User: The target is a BON domain-containing protein from the Pseudomonas syringae group.

Target sequence: MGLDNLLVIRSKVDIQDIKRLIEEALARSSELDPTRIRICADGDQVKLEGTVHRWRERKAVEHIAWAVPGVKHVENHLLIT

Starting antibody Fv, numbered sequentially along each chain (H: heavy, L: light, target residues unprefixed): VH: EVQLQESGPGLVKPSETLSLTCTVSGFSVTSYEISWVRQPPGKGLEWLGVMDVFGRAHYNSVFKSRLTISKDNSKNQVSLKLSSVTAADTAVYYCARINNTSLDLDYWGQGTLVTVSS VL: DIVLTQSPDSLAVSLGERATINCRASESADSDGVKLLHWFQQKPGQPPKLLIYRGSDRASGIPDRFSGSGSRTDFTLTISSLQAEDVAVYYCHQTVSVPQTFGGGTKVEIK

Predicted structure:
């Protein structure tokens, strides 16, 4: 009936939304500075770049990225300053 | 096989700009950060800066007014320019790769000696 | 900036004996329990080679006689039984902060 259309629509929205959802989750965090972090999302693959102040923050950004539906790969390139 | 190779002029005149290139193979500069480190003859290692995968550089504040690090993703290269050089800038210059998992420097180039002399 | 102070500046050790190198950081090189302090070996005319990462983990191919210990501001590299090929300069390096500084080096020689 409309299942194929629903799956196509949901798939496109999920891919286009991954970067935005990660950025929104970063903005809600009280411990992270989202202005120092850049997200590159290509399909279901995410690269994390920029700087954080400590190891825990590096892991926190990584966990936020993995928590977004549709993310299947995360590359962490964050440096500690 | 991971390799890094520094290249550039071995002799630079005082007040001019030192210009070096790090060419890498076995990995991409879009996937790993590259640091520049130098060593004056008979002295220790000095960290100069790092080029991240998005093309932003982070500098040692001692050198930041004279130092530019850039990269060319299509050539798989990271370059170093140090302006207004003096004899104190005579050193072996290395590029090295940051390990993304542990943030150490896991692979180094062989280094290239740059002499600043009239 | 984090200053890494190595001691001694040079060290003469008999073959088969223990060599101990210290690195003191002006601020903690730990971040959330992770030691971002690394050790390098440099032989004349060669680039530095990674020996120990994250305070105590041996890099691939590094013999068991090399070990790292310590935390926060005080770190130690130990060579349990010095071999002739261990004559080199040893450097500590921190990546807990930018600039990612090095220690001044410790030269190890055969007595």
């Amino acid at each position: 009936m409309g299942l194929d259309n629903l799956l196509v629509i949901r798939s496109k929205v999920d891919i286009q939304d991954i970067k935005r959802l990660i950025e929104e989750a970063l903005a809600r965090s009280s411990e992270l500075d989202p202005t120092r972090i850049r997200i590159c999302a290509d399909g279901d693959q995410v690269k994390l770049e920029g700087t954080v102040h400590r190891w825990r923050e590096r892991k926190a950004v990584e966990h936020i990225a993995w928590a977004v539906p549709g993310v299947k790969h995360v590359e962490n390139h964050l440096l500690i300053t | 096989e991971v390799q890094l190779q520094e290249s550039g002029p071995g002799l630079v005149k005082p007040s001019e700009t030192l210009s070096l290139t790090c060419t890498v193979s076995g990995f991409s500069v879009t996937s790993y950060e590259i640091s520049w480190v130098r060593q004056p003859p008979g002295k220790g290692l000095e960290w100069l800066g790092v080029m991240d995968v998005f093309g932003r550089a982070h500098y040692n504040s001692v050198f930041k007014s004279r130092l530019t690090i850039s990269k060319d993703n299509s050539k798989n290269q990271v370059s170093l320019k140090l302006s207004s050089v003096t004899a104190a800038d005579t050193a072996v210059y290395y590029c090295a790769r940051i390990n993304n998992t542990s943030l150490d420097l896991d692979y180094w180039g062989q280094g290239t000696l740059v002499t600043v002399s009239s | 900036d984090i200053v890494l102070t190595q001691s001694p500046d040079s060290l003469a050790v008999s073959l088969g004996e223990r060599a101990t190198i210290n690195c003191r950081a002006s601020e903690s090189a730990d971040s959330d329990g992770v030691k971002l302090l690394h050790w390098f070996q440099q032989k004349p005319g060669q680039p530095p080679k990674l020996l120990i990462y994250r305070g105590s983990d041996r890099a691939s191919g590094i013999p068991d006689r090399f070990s790292g210990s310590g935390s926060r501001t005080d770190f130690t590299l130990t060579i349990s039984s010095l071999q002739a090929e261990d004559v080199a300069v040893y450097y500590c390096h921190q990546t807990v902060s930018v600039p990612q500084t090095f220690g001044g080096g410790t030269k190890v020689e055969i007595k």

Expert: Every structure and change in binding discussed here is predicted, not measured.

User: What does H:E33->L do to binding?

Expert: Predicted binding becomes much stronger. The starting design has no reliable docked structure, whereas the mutant settles with H:L33, in CDR-H1, against L79. A leucine probably suits this hydrophobic neighbor better than a carboxylate, which is costly to bury. This mutant becomes the template.

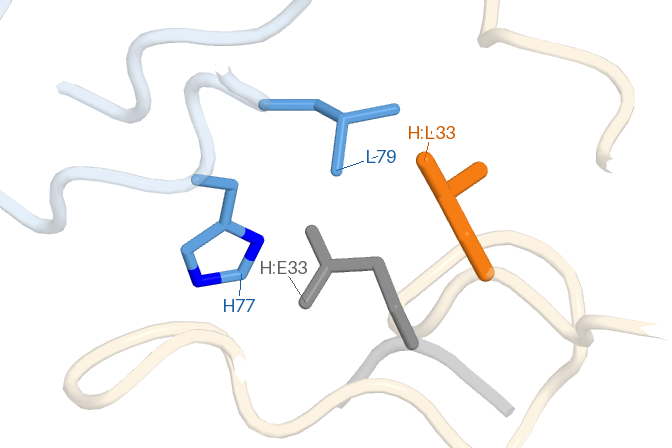
H:E33->L beside H77 and L79, with the old side chain gray, the new one orange and target residues blue. Here and below, any dashes link polar atoms that lie close in one sampled model; some don't hold up in repeat predictions, and the text doesn't count them.

User: Is H:V53->Y with L:V96->Y predicted to improve on the template?

Expert: No, it is a large step backward. In the template, H:V53 in CDR-H2 rests against R38 and E49, and L:V96 in CDR-L3 grazes I80. The mutant cannot be docked with confidence. One or both tyrosines may be too bulky, and the template stays.

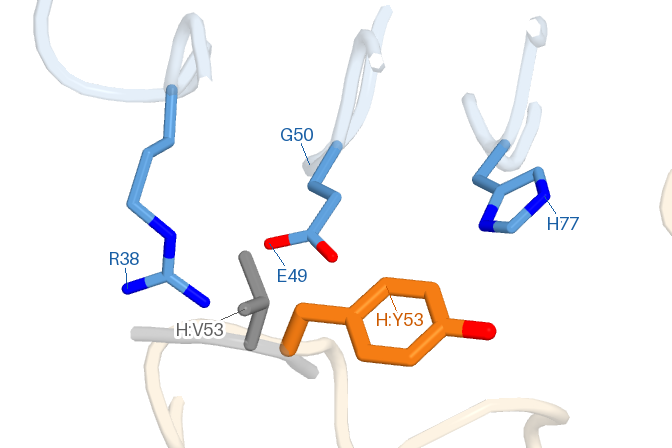
H:V53->Y with R38, E49, G50 and H77.

User: Do H:L33->D and H:N100->I give better affinity?

Expert: No, far poorer predicted affinity. No dependable binding geometry remains. Aspartate puts a charge back beside L79, while isoleucine cannot make the side-chain hydrogen bond that H:N100, in CDR-H3, offers H77. Either could contribute.

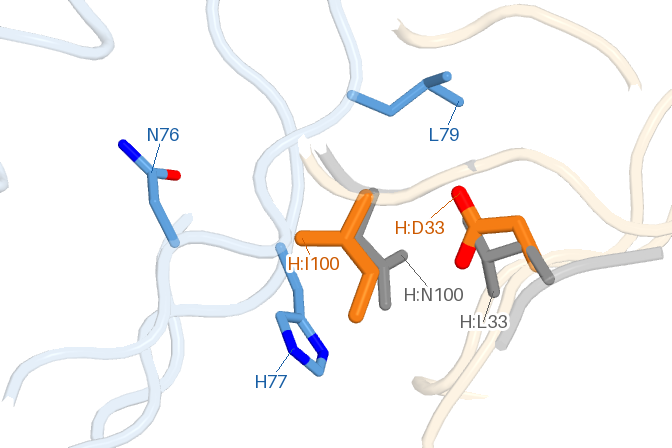
H:N100->I and H:L33->D, laid onto the template's pose, with N76, H77 and L79.

User: Up, down or flat: how does H:D52->L with L:S31->D affect binding?

Expert: Down, in the prediction. H:L52 trades contact with T51 for E49. In CDR-L1, L:D31 keeps serine's hydrogen bond to the W55 backbone and adds a salt bridge to R54. The heavy chain also shifts: H:T30 and H:V53 gain backbone hydrogen bonds to K47 and E49, while H:S31 loses one to H77 and H:V53 loses its packing. These mixed changes do not clearly explain the decline.

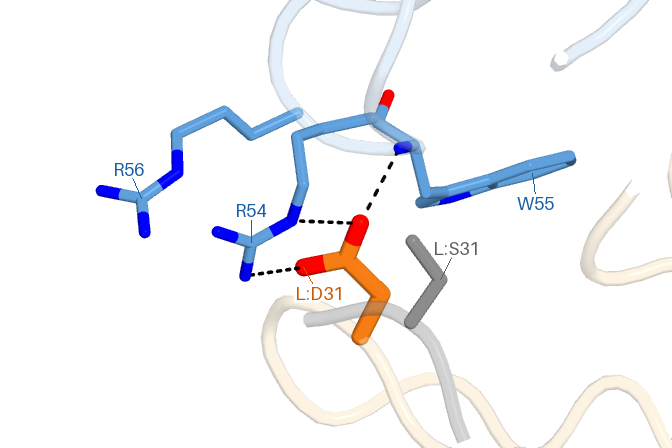
L:S31->D with R54, W55 and R56.

User: If we introduce H:D52->F and H:R56->D, should we expect improvement?

Expert: Yes, improvement is expected. H:D52 touched T51, whereas H:F52 spreads over E49, G50 and L79. H:R56 hydrogen-bonded to the T35 backbone but sat near the like-charged R36; H:D56 forms a salt bridge with R38, though it lies near E49. Better charge matching and a broader nonpolar surface are both plausible causes. The backbone bonds from H:T30 and H:V53 seen in the previous mutant appear here too. This is the new template.

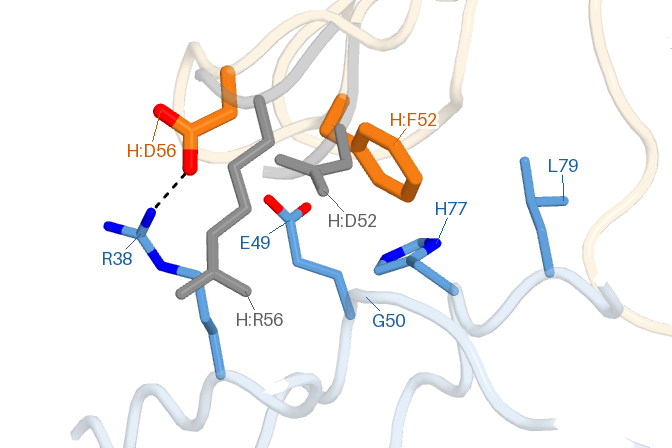
H:D52->F and H:R56->D, with the old binder laid onto the new pose, beside R38, E49, G50, H77 and L79.

User: What is the consequence of H:H58->K with L:S31->R?

Expert: Modelled binding becomes much weaker. H:K58 meets T51 more fully than histidine did, but L:R31 abandons serine's packing and hydrogen bond at W55, bonding to the target's H53 backbone instead. H:L103 also lets go of I80. Arginine may be unwelcome near R54 and R56, though the lysine could share responsibility.

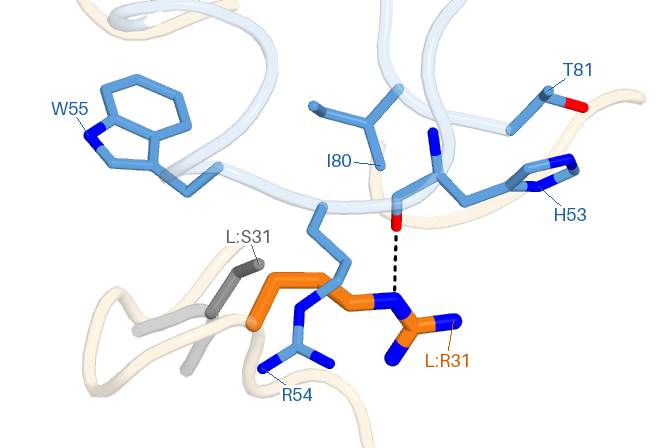
L:S31->R with target H53, R54, W55, I80 and T81.

User: Is H:S31->L with H:V53->F a predicted improvement?

Expert: No, a step backward. Like serine, H:L31 only brushes K47, E75 and H77. H:F53 keeps valine's backbone bond to E49 and contact with H77, and adds packing against K47 and E49. However, neighboring H:F54 loses its K47 contact and its own backbone bond to E49, so the added ring may displace a useful neighbor.

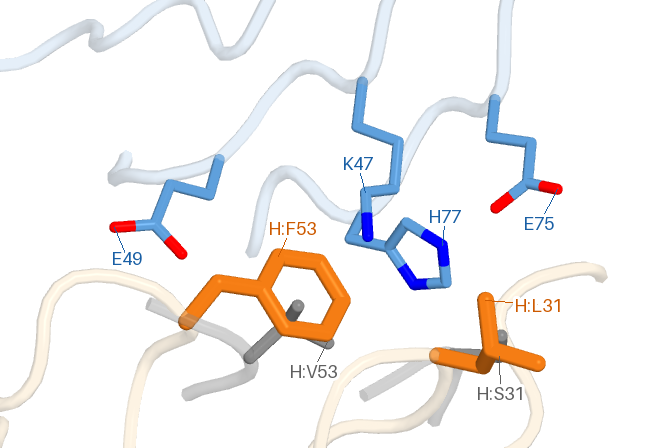
H:V53->F and H:S31->L with K47, E49, E75 and H77.

User: Does H:F52->G with H:N100->T raise affinity?

Expert: No, computed affinity is about equal, and the template stays. Glycine gives up nearly all the ring's contacts, and H:I98 leaves L79. H:T100 keeps the backbone hydrogen bond to R58 but loses the bond to H77. The contacts do not explain this tolerance. Unless the substitutions offset each other, neither original side chain is essential.

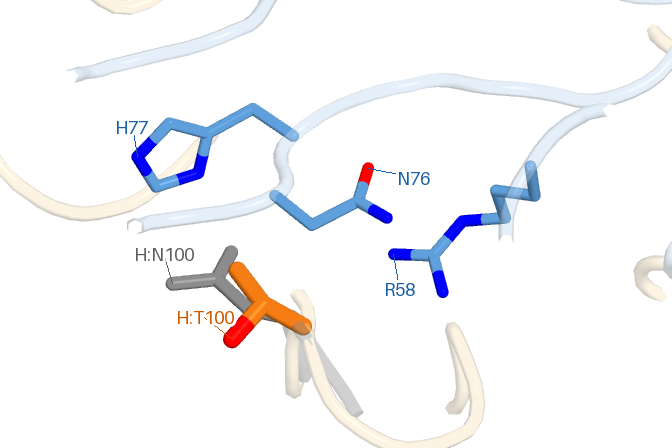
H:N100->T with R58, N76 and H77.

User: Up, down or flat for H:F54->Y with L:V34->L?

Expert: The prediction is down. H:F54 lies across R38, I39, C40, K47 and E49. Tyrosine keeps the backbone bond to E49 but loses I39 and K47, perhaps because its hydroxyl repositions the ring. L:L34 contacts W55 as valine did, while H:L103 comes away from R58. Either substitution could disturb the fit.

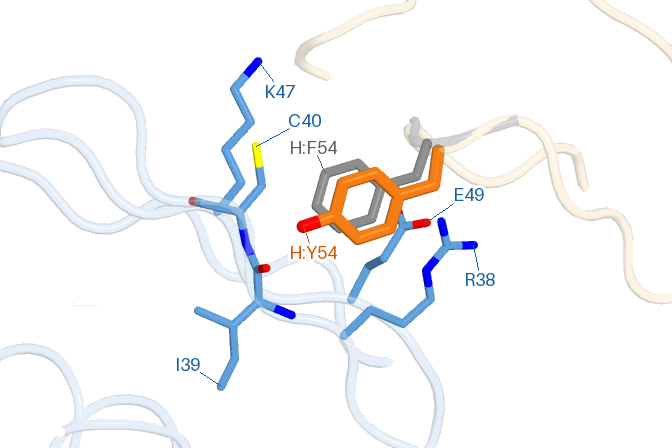
H:F54->Y with R38, I39, C40, K47 and E49.

User: Should we expect a gain from L:D32->W and L:R54->I?

Expert: No, expect a large decline. L:D32 forms a salt bridge with target R54 and hydrogen-bonds to the backbone of W55 and R56. Tryptophan retains only packing against R56. In CDR-L2, isoleucine loses the faint contact L:R54 had with W55. Losing the aspartate's polar network is the likelier cause, though it is not tested alone.

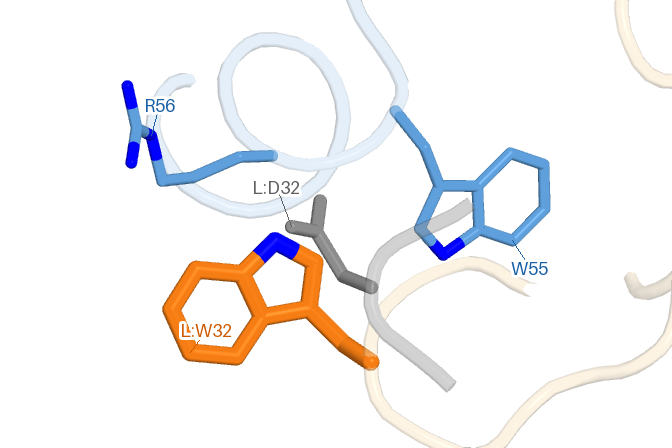
L:D32->W, with the old binder laid onto the new pose, beside W55 and R56.

User: How does binding respond to H:N100->T with L:S31->D?

Expert: It is predicted to weaken. H:T100 again keeps the R58 bond and drops the H77 bond. L:D31 gains a salt bridge to R54, but L:D32 loses both its own bridge to R54 and its bond to the W55 backbone. The adjacent aspartates may compete for one partner. Both mutants carrying L:D31 decline, which casts suspicion on it without isolating it.

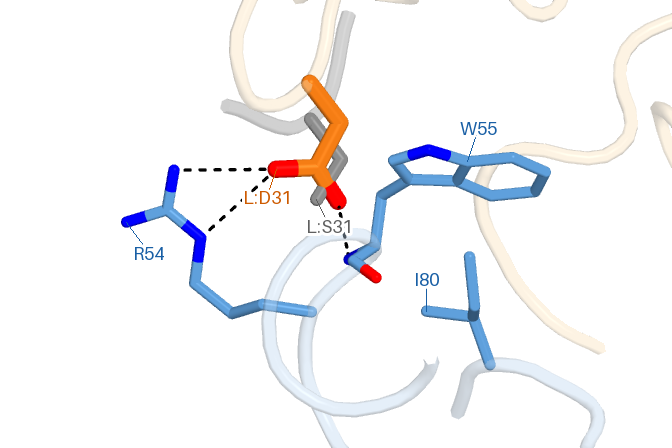
L:S31->D with R54, W55 and I80.

User: Are H:L33->E and H:D56->R together predicted to beat the template?

Expert: No, they are a step backward. H:E33 hydrogen-bonds to H77, but loses leucine's contact with L79 and brings negative charge near E49. H:R56 still touches R38, but a like-charge pairing replaces the salt bridge. Both reversions plausibly work against the target's local charges.

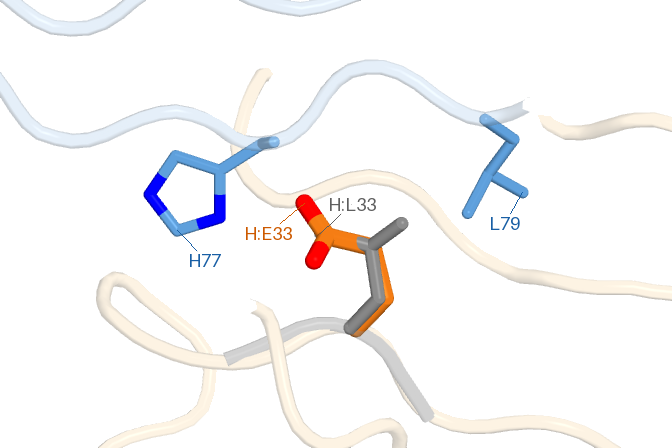
H:L33->E with H77 and L79.

User: Does H:N100->S with L:V96->I give better affinity?

Expert: No, about equal predicted affinity, so neither is kept. Serine preserves the backbone bond to R58 and loses the H77 bond, again suggesting that the latter is dispensable. L:I96, like valine, only skims I80 and T81.

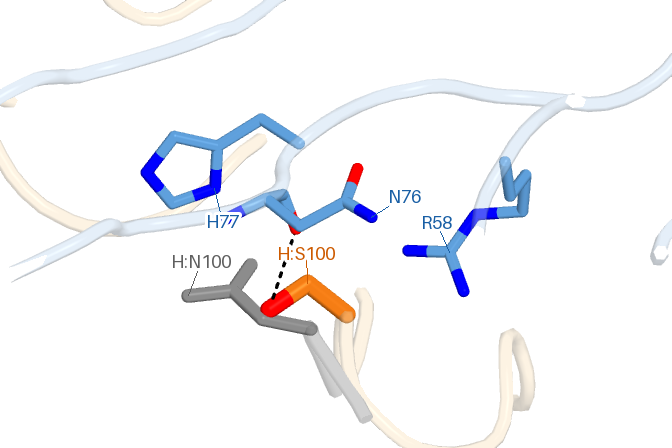
H:N100->S with R58, N76 and H77.

User: Up, down or flat for L:S31->A with L:V98->L?

Expert: Down, as modelled. Alanine still touches W55 but lacks the hydroxyl that bonded to its backbone. L:L98 keeps valine's T81 contact, reaches L79 and gains a backbone-to-backbone bond with I80. Meanwhile H:L103 moves off R58 and I80 and onto L79. The losses appear to outweigh the gains.

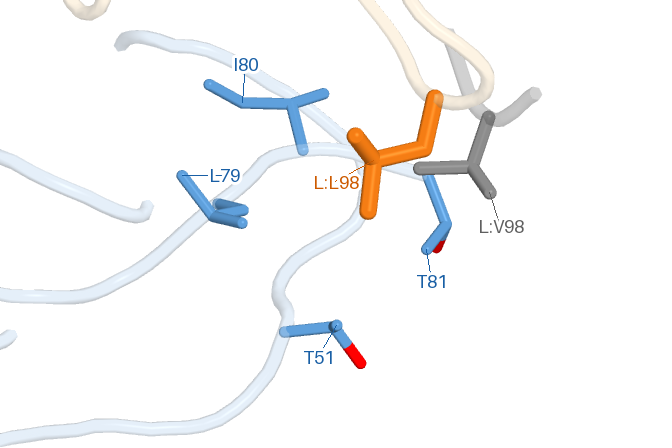
L:V98->L with T51, L79, I80 and T81.

User: Should we expect H:F54->R with L:S97->M to help?

Expert: No, expect a decline. Arginine keeps the backbone bond to E49, but of the ring's broad packing only R38 remains, now a like-charged neighbor. L:M97 settles against T81, which serine scarcely reached. As with tyrosine at H:54, reduced coverage of the target's strands is a plausible cause.

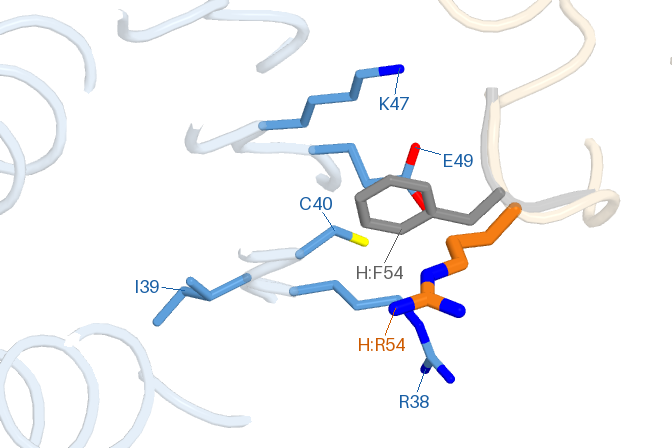
H:F54->R with R38, I39, C40, K47 and E49.

User: What effect do H:T101->D and L:S97->D have?

Expert: Predicted binding becomes stronger, and both are kept. Like the residues they replace, H:D101 only grazes W55 and R58, and L:D97 only grazes I80 and T81. Elsewhere, H:D56 gains packing against R38, and L:S31 loses packing against W55. These contacts do not explain the gain; longer-range attraction to the target's arginines is one possibility.

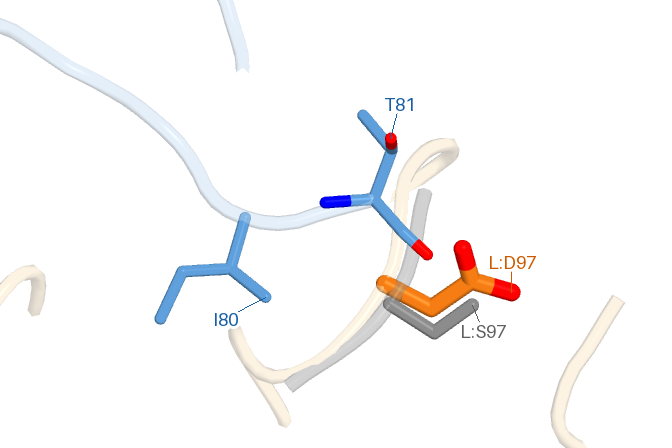
L:S97->D with I80 and T81.

User: Which design is best overall?

Expert: This last mutant, carrying H:E33->L, H:D52->F, H:R56->D, H:T101->D and L:S97->D. It is predicted to bind far better than the start, with a confidently modelled interface.

Final sequence: VH: EVQLQESGPGLVKPSETLSLTCTVSGFSVTSYLISWVRQPPGKGLEWLGVMFVFGDAHYNSVFKSRLTISKDNSKNQVSLKLSSVTAADTAVYYCARINNDSLDLDYWGQGTLVTVSS VL: DIVLTQSPDSLAVSLGERATINCRASESADSDGVKLLHWFQQKPGQPPKLLIYRGSDRASGIPDRFSGSGSRTDFTLTISSLQAEDVAVYYCHQTVDVPQTFGGGTKVEIK

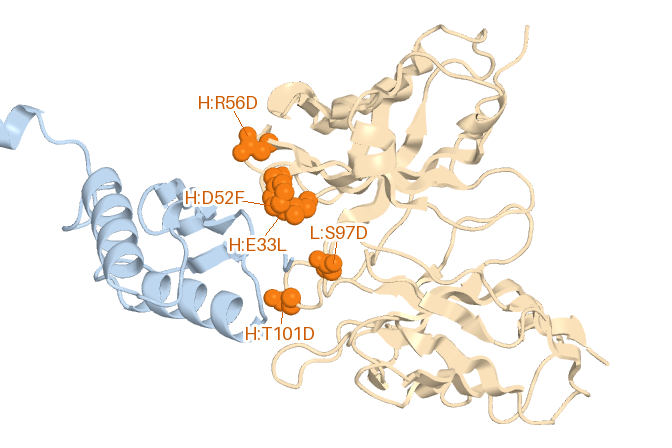
The whole final complex, with the target pale blue, the binder pale orange and side chains that differ from the start as orange spheres.

User: What does this target want from a binder?

Expert: The predictions favor nonpolar contact around L79 and along the strands, with acids placed beside target arginines. Leucine at H:33, against H77 and L79, is the only substitution shown to help by itself. The other preferences are inferred from paired changes.

In CDR-H2, they favor a compact valine at H:53 and phenylalanine at H:54, both backbone-bonded to E49, and aspartate at H:56 facing R38. H:F52 adds packing but seems replaceable. In CDR-H3, H:100 accepts asparagine, serine or threonine, all keeping the backbone bond to R58, while H:L103 spans W55, R58 and I80. In CDR-L1, they favor serine at L:31 for the W55 backbone and aspartate at L:32, which in the final design bridges to both R54 and R56. Aspartates at the peripheral H:101 and L:97 help as a pair.

The predictions argue against acids at H:33, aromatic bulk at H:53, arginine at H:54, H:56 or L:31, and replacing L:D32 or placing another aspartate at L:31. New contacts tend not to pay when they displace those a neighbor already makes.